A protein surface that mixes acidic and nonpolar side chains poses a double problem: a binder must offer polar partners to the carboxylates it covers while fitting closely against the hydrocarbon beside them. The target here, a heme-binding protein from Rhizobium, presented such a site to a nanobody (VHH).

Target sequence: MSKTSIVREAFAISLETATRLVSAAIASEERQSIPMSVVVVDAAGQLVHASRMDGATLLSYEVAQRKAWTAAMTGFDTDGVRHFIESDAGSLRSMPHLPGFSVVSGGLPIIVDKRCVGAIGVSGGPAPIDLAVAKVALESL

Starting nanobody: DVQLQASGGGSVQAGGSLRLSCVASQNISSIYSMGWYRQVPGSQRERVALIRKGRTKYAGSVEGRFTISRDNAKNSIYLQMNNLKPEDSAVYYCRALKDGIYWGQGTQVTVSS

Backbone model:
């Protein structure tokens, strides 16, 4: 008879990987030279690594954090979360009031072996460009 | 979630050709990008070729020799590898990026001089 363990294993994105993601986002052609904020959080939504480029607005950093947090907390990209809450009245009324919540396009979970180990959020340009930059960063892994 | 089945590896002499195939469990038009990566023991996995809507990219060491393509009807991507060299020997992996990163199992390519 096995015992119930007091602890369980969890997996979190490493700083090395988070740094690579942020660097790839900043270097990407898809950014189109728009100054942006790029945020990587762990699976608990806690900051691991981020850059706010010179010229990016302060709002872009806040929004990038919220995109990353939302993707980490839900395990879905922020577009997917938006579509879900638009189809469920209780969620639409309640979830936007969560501190740190954003369904603006540009937040993506980082899924490894079917586990969310963190998330990336990108903000500072038009939403489709923010999203493209986030996707290109994930391509770098 | 996306499952990927890679095939087509094998042994060839230098100068030979191989064609790798990767079949996805989902409609590949819904997948943001797919690609081929390779890994030799003791090294990090490196991107060889990438394909997404309107774009292909290649590692400099394979440009002009390798061609990535996709067939939406077969939910597949391919890597045509021509003029193979011993340094192309590696385990090749198919990769998809959609709502996360998904890997296929590796297929061994061995190029003899």
């Amino acid at each position: 008879m096995s015992k119930t363990s007091i602890v369980r294993e969890a997996f979190a994105i490493s700083l090395e990987t988070a740094t690579r993601l942020v660097s790839a986002a900043i270097a990407s052609e898809e950014r189109q030279s728009i100054p942006m904020s790029v945020v990587v959080v762990d699976a608990a939504g806690q900051l691991v690594h981020a850059s706010r480029m010179d010229g990016a607005t302060l709002l872009s950093y806040e929004v990038a954090q919220r995109k990353a947090w939302t993707a980490a907390m839900t395990g879905f990209d922020t577009d997917g979360v938006r579509h879900f809450i638009e189809s469920d009245a209780g969620s639409l009324r309640s979830m936007p009031h969560l501190p740190g919540f954003s369904v603006v396009s540009g937040g993506l979970p980082i899924i490894v072996d079917k586990r969310c180990v963190g998330a990336i959020g990108v903000s500072g340009g038009p939403a489709p460009i923010d999203l493209a930059v986030a996707k290109v960063a994930l391509e770098s892994l | 979630d996306v499952q990927l089945q890679a095939s087509g590896g094998g042994s060839v002499q230098a100068g030979g050709s191989l064609r790798l195939s990767c079949v996805a469990s989902q409609n590949i038009s819904s997948i943001y990008s797919m690609g081929w990566y390779r890994q030799v023991p003791g090294s990090q996995r490196e991107r060889v070729a990438l394909i997404r809507k309107g774009r292909t990219k290649y590692a400099g060491s394979v440009e002009g020799r390798f061609t990535i393509s996709r067939d939406n009807a077969k939910n597949s991507i391919y890597l045509q590898m021509n003029n193979l060299k011993p340094e192309d020997s590696a385990v090749y992996y198919c990769r998809a990026l959609k709502d996360g990163i998904y890997w296929g199992q590796g297929t061994q390519v061995t190029v003899s001089s």

All structures and outcomes below were computed rather than measured. Residues are numbered sequentially along each chain, not by an antibody convention.

In the starting model, the target's helical residue E139 was surrounded by the binder's Y32, S33, Y37, L50, R52, R95 and L97. Binder R52 formed salt bridges with target E30 and E139, and binder R55 with target E29 and E30. Each mutant was made from the baseline, meaning the best design up to that point.

## Y32W

Binder Y32, in CDR1, lay against target K135 and E139. Applied to the baseline, Y32W was predicted to favor binding, and it was carried forward. Tryptophan kept both contacts, reached target A132 and hydrogen-bonded to E139, against which binder R52 now also packed. The larger ring probably helped by covering more of the helix while offering its NH to the glutamate.

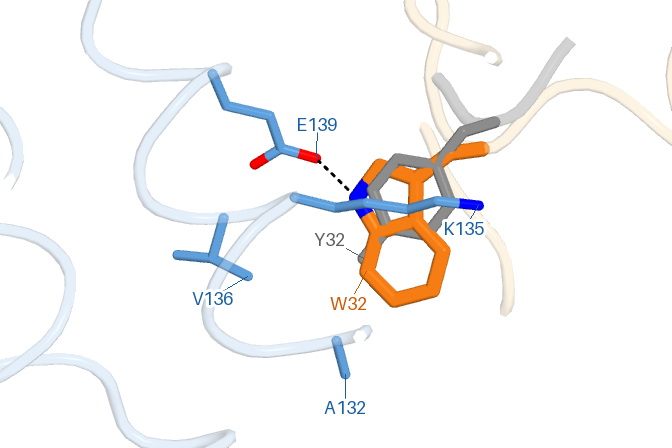
Y32W with target A132, K135, V136 and E139, showing the old side chain in gray, the new in orange and target residues in blue. Each close-up shows one of several predicted models, with close polar atoms joined by dashes; a bond that most other predictions lack is treated as absent in the text.

## W32Q

Glutamine replaced the binder tryptophan that spanned target A132, K135 and E139. With this edit, predicted engagement was severely impaired, and W32 stayed. No reliable pose emerged. Since glutamine can also donate a hydrogen bond, the loss suggested that the broad aromatic surface mattered.

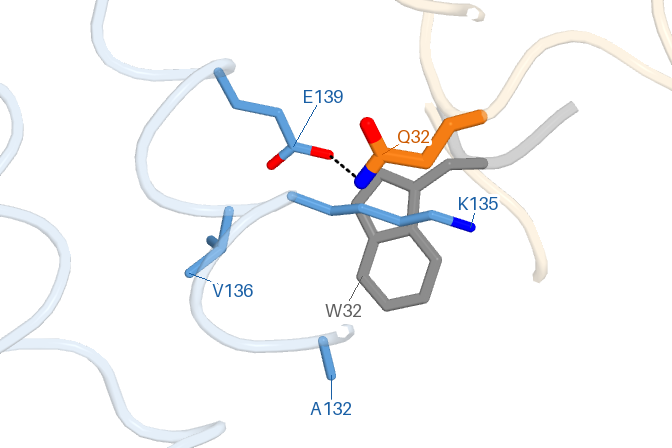
W32Q with target A132, K135, V136 and E139.

## D99G

Binder D99, in CDR3, only grazed target D77 and P109. For D99G, computed binding was about steady, and the baseline kept aspartate. Glycine brushed target P109 and I111, while binder W32 lost contact with target A132. The aspartate side chain apparently contributed little overall.

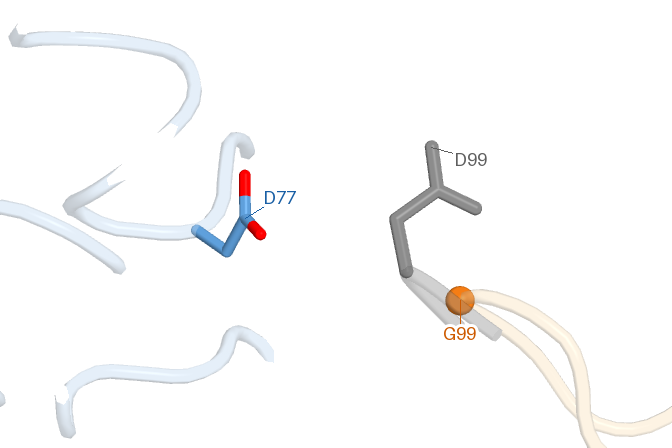
D99G beside target D77.

## I101V

Binder I101, also in CDR3, rested on L141 at the target's C-terminus. Shortening it with I101V disfavored predicted binding, so the edit was dropped. Valine no longer packed against L141 and only skimmed target I111. Being one carbon smaller, it probably lacked the reach for that hydrophobic contact.

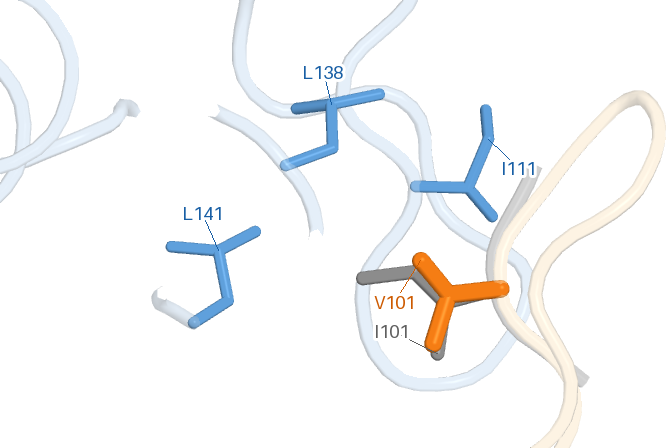
I101V with target I111, L138 and L141.

## L97N

The binder's CDR3 residue L97 sat against target K135, L138 and E139. When the binder took on L97N, its modelled engagement was greatly impaired, and leucine was retained. The mutant could not be placed with confidence. Asparagine is near leucine in size, but its amide is costly to remove from water and probably suited the neighborhood of L138 poorly.

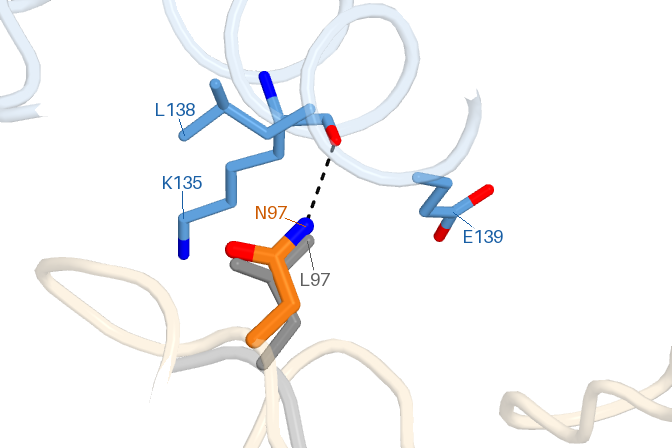
L97N with target K135, L138 and E139.

## L97A

L97A cut the same leucine, with its contacts to target K135, L138 and E139, back to a methyl group. Expected binding was far lower, and the baseline stood. There was no trustworthy pose to inspect, but the result implied that a nonpolar side chain also needed enough bulk to meet the helix.

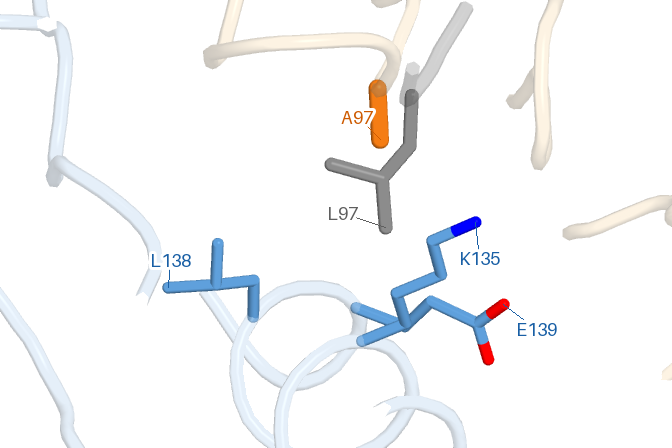
L97A with target K135, L138 and E139.

## L97I

L97I exchanged the leucine lying on target K135, L138 and E139 for its isomer. The edit favored binding in the prediction and joined the baseline. Isoleucine held K135 and L138 but gave up E139, and binder W32 and R52 also stopped packing against that glutamate, though their polar bonds to it remained. These losses did not explain the gain. Branching nearer the backbone may have steadied the loop or improved the fit.

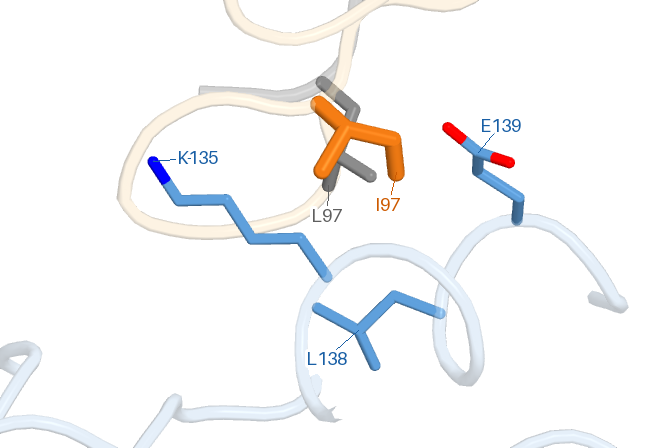
L97I with target K135, L138 and E139.

## S33G

Binder S33, in CDR1, hydrogen-bonded to target E139. With S33G, engagement was predicted to suffer badly, so serine stayed. No dependable pose was found. Glycine removes the hydroxyl and loosens the backbone, and either change could have disturbed the arrangement around E139.

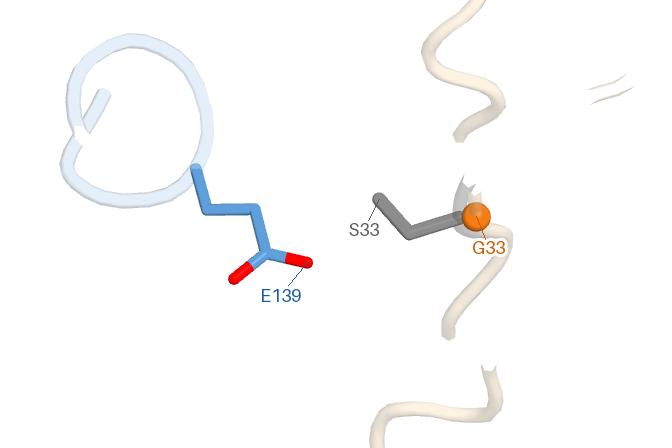
S33G beside target E139.

## S33K

S33K put a long, positive side chain in place of the serine bonded to target E139. Computed binding was much lower, and the edit was discarded. A lysine facing a glutamate might promise a salt bridge, yet no convincing complex formed in the model. Binder R52 already paired with E139, and there was probably little room for another long side chain.

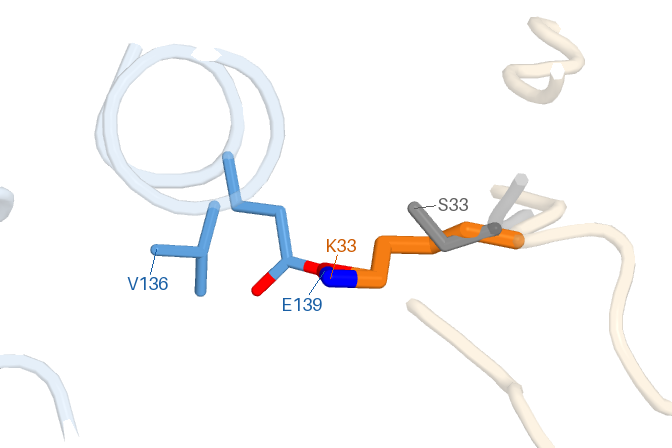
S33K with target V136 and E139.

## I101Y

In the current baseline, binder I101 touched both L138 and L141 of the target. Applied here, I101Y strongly disfavored predicted binding and was not kept. The pose became uncertain. A rigid ring with a polar tip may have been too large for the space beside these leucines.

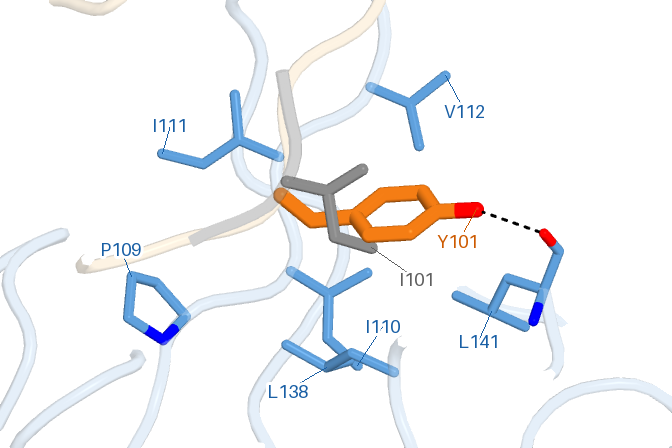
I101Y with target P109, I110, I111, V112, L138 and L141.

## G100D

Binder G100, in CDR3, made only glancing contact with target P109 and L138. Once the binder carried G100D, its expected engagement was sharply impaired, and glycine remained. Without a credible pose the cause was uncertain, but a carboxylate would likely pay a desolvation penalty beside these nonpolar residues.

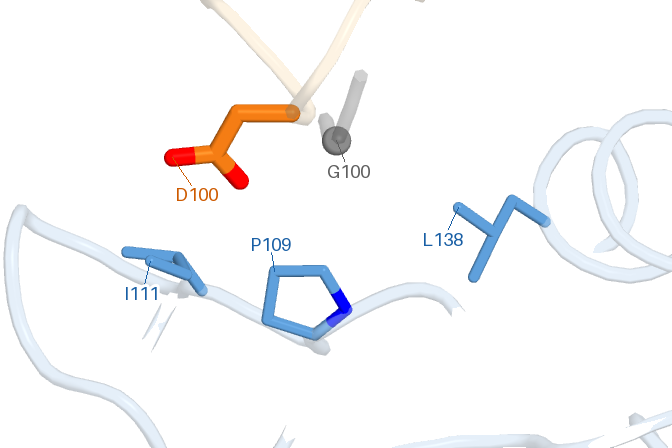
G100D with target P109, I111 and L138.

## S33N

S33N swapped the serine that hydrogen-bonded to target E139 for a somewhat larger polar residue. Predicted binding was far lower, leaving the baseline unchanged. The mutant had no well-defined placement. Asparagine can donate hydrogen bonds too, so the position seemed to depend on the size and geometry of serine's hydroxyl group.

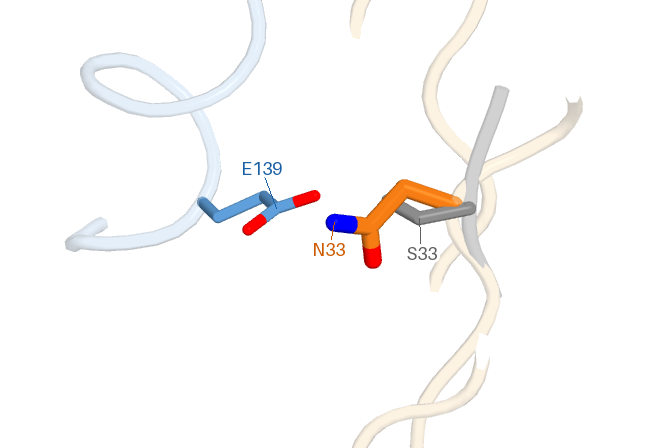
S33N, laid onto the earlier design's pose, beside target E139.

## I97E

Binder I97 leaned on target K135 and L138. Introducing a charge with I97E was computed to disfavor binding heavily, and isoleucine stayed. No reliable structure resulted. Any attraction to K135 was probably outweighed by the cost of putting a carboxylate against L138, consistent with the earlier asparagine result at this position.

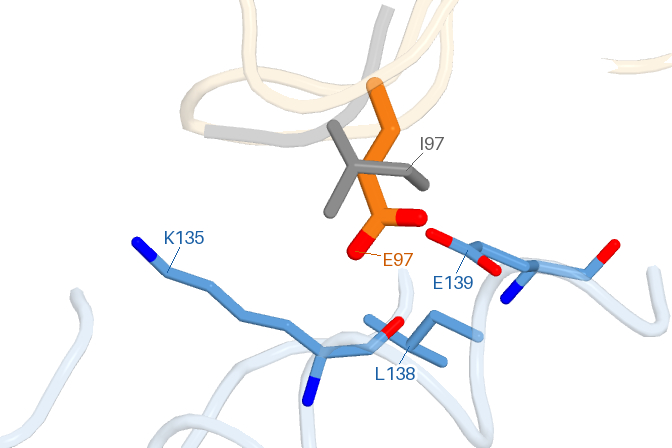
I97E with target K135, L138 and E139.

## G100T

G100T gave a small, branched side chain to the glycine that lightly touched target P109 and L138. With this edit, modelled engagement was greatly enhanced, and the mutant became the baseline. Threonine hydrogen-bonded to the backbone of target P109 and packed against P109 and I111. Its mixed character probably suited this strand: a hydroxyl can partner an exposed backbone group while a methyl meets nonpolar side chains, all without aspartate's charge.

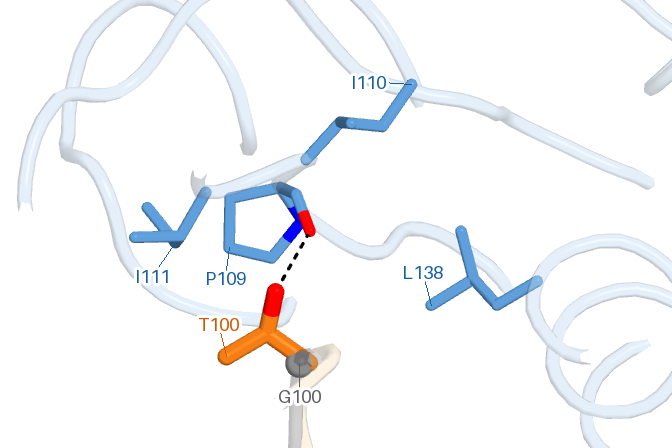
G100T with target P109, I110, I111 and L138.

## I101P

Binder I101 now rested on target L141. For I101P, predicted binding was much lower, so isoleucine was kept. Proline contacted target L138 instead of L141, and binder I97 lost its contact with target K135. Like valine, proline probably fell short of L141, and its constrained backbone may also have shifted the loop.

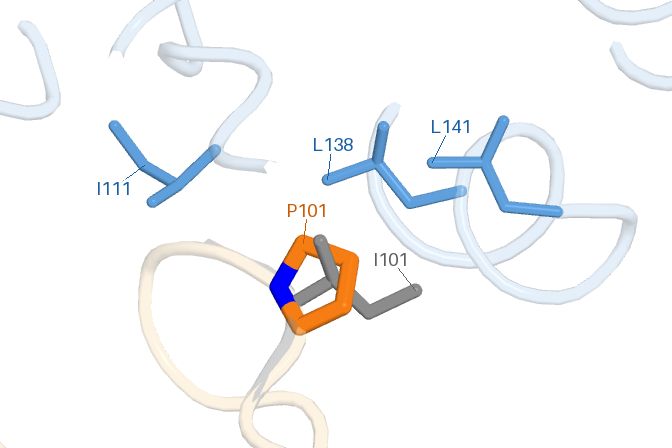
I101P with target I111, L138 and L141.

## D99S

In this baseline, binder D99 lay against target D77, bringing two negative charges close. D99S was roughly binding-neutral in the prediction and was not adopted. Serine kept the contact without the like charge. Together with the glycine result, this suggested a tolerant position, where water perhaps screened the repulsion.

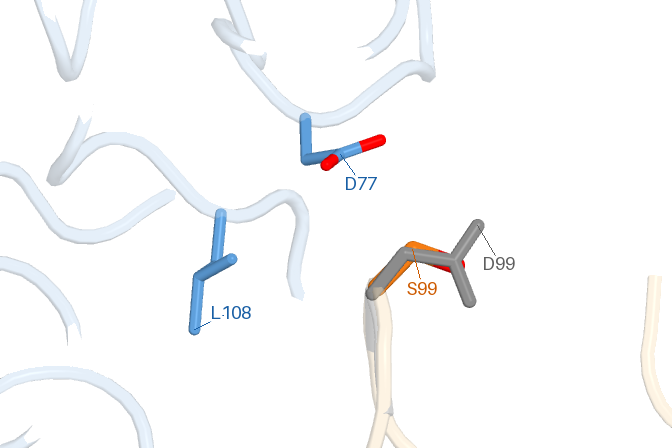
D99S with target D77 and L108.

## T100Y

Binder T100 hydrogen-bonded to the backbone of target P109 and nestled against P109 and I111. With T100Y, expected engagement was greatly impaired, and threonine stayed. Tyrosine still touched both residues, and binder I97 gained contact with target E139, but the backbone hydrogen bond disappeared. Tyrosine's hydroxyl probably sat too far out to make it, and packing alone did not appear to compensate.

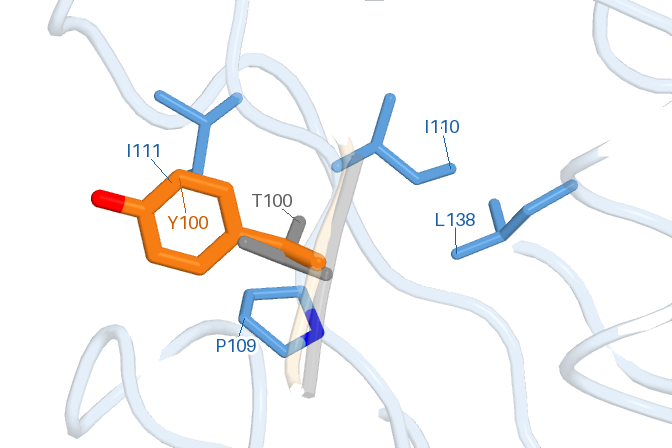
T100Y with target P109, I110, I111 and L138.

## The resulting design

The best design carried Y32W, L97I and G100T. Its predicted binding was far better than that of the starting nanobody, although the modelled interface was only moderately confident.

Final nanobody: DVQLQASGGGSVQAGGSLRLSCVASQNISSIWSMGWYRQVPGSQRERVALIRKGRTKYAGSVEGRFTISRDNAKNSIYLQMNNLKPEDSAVYYCRAIKDTIYWGQGTQVTVSS

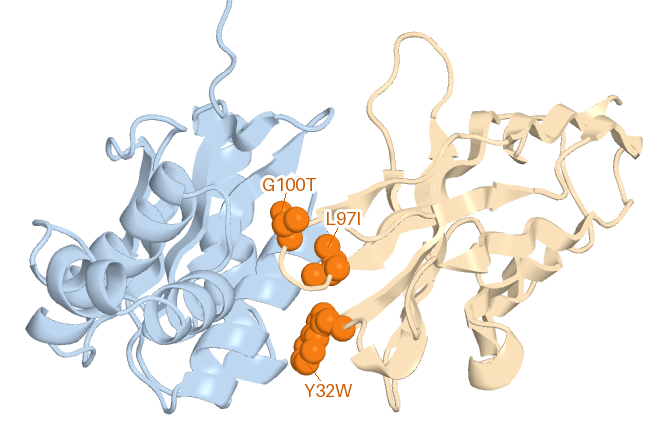
The final complex, with the target in pale blue, the binder in pale orange and the side chains changed from the start as orange spheres.

The predictions favored a binder that surrounded target E139 with polar partners and packed closely beside it. In CDR1, that meant a broad aromatic hydrogen-bond donor, W32, next to a small hydroxyl, S33. Binder Y37 and R95 bonded to the backbone of E139, binder L50 lay against it, and binder R52 and R55 paired with the target's glutamates, but these positions were never edited, so their importance remained untested.

In CDR3, the predictions favored isoleucine at 97 against target K135 and L138, threonine at 100 against target P109 and I111, and isoleucine at 101 reaching target L141, while position 99 tolerated glycine or serine. They argued against losing the ring at binder position 32, removing or enlarging the side chain at 33, a small or polar residue at 97, an acidic or bulky one at 100, and a shorter, aromatic or backbone-constraining one at 101.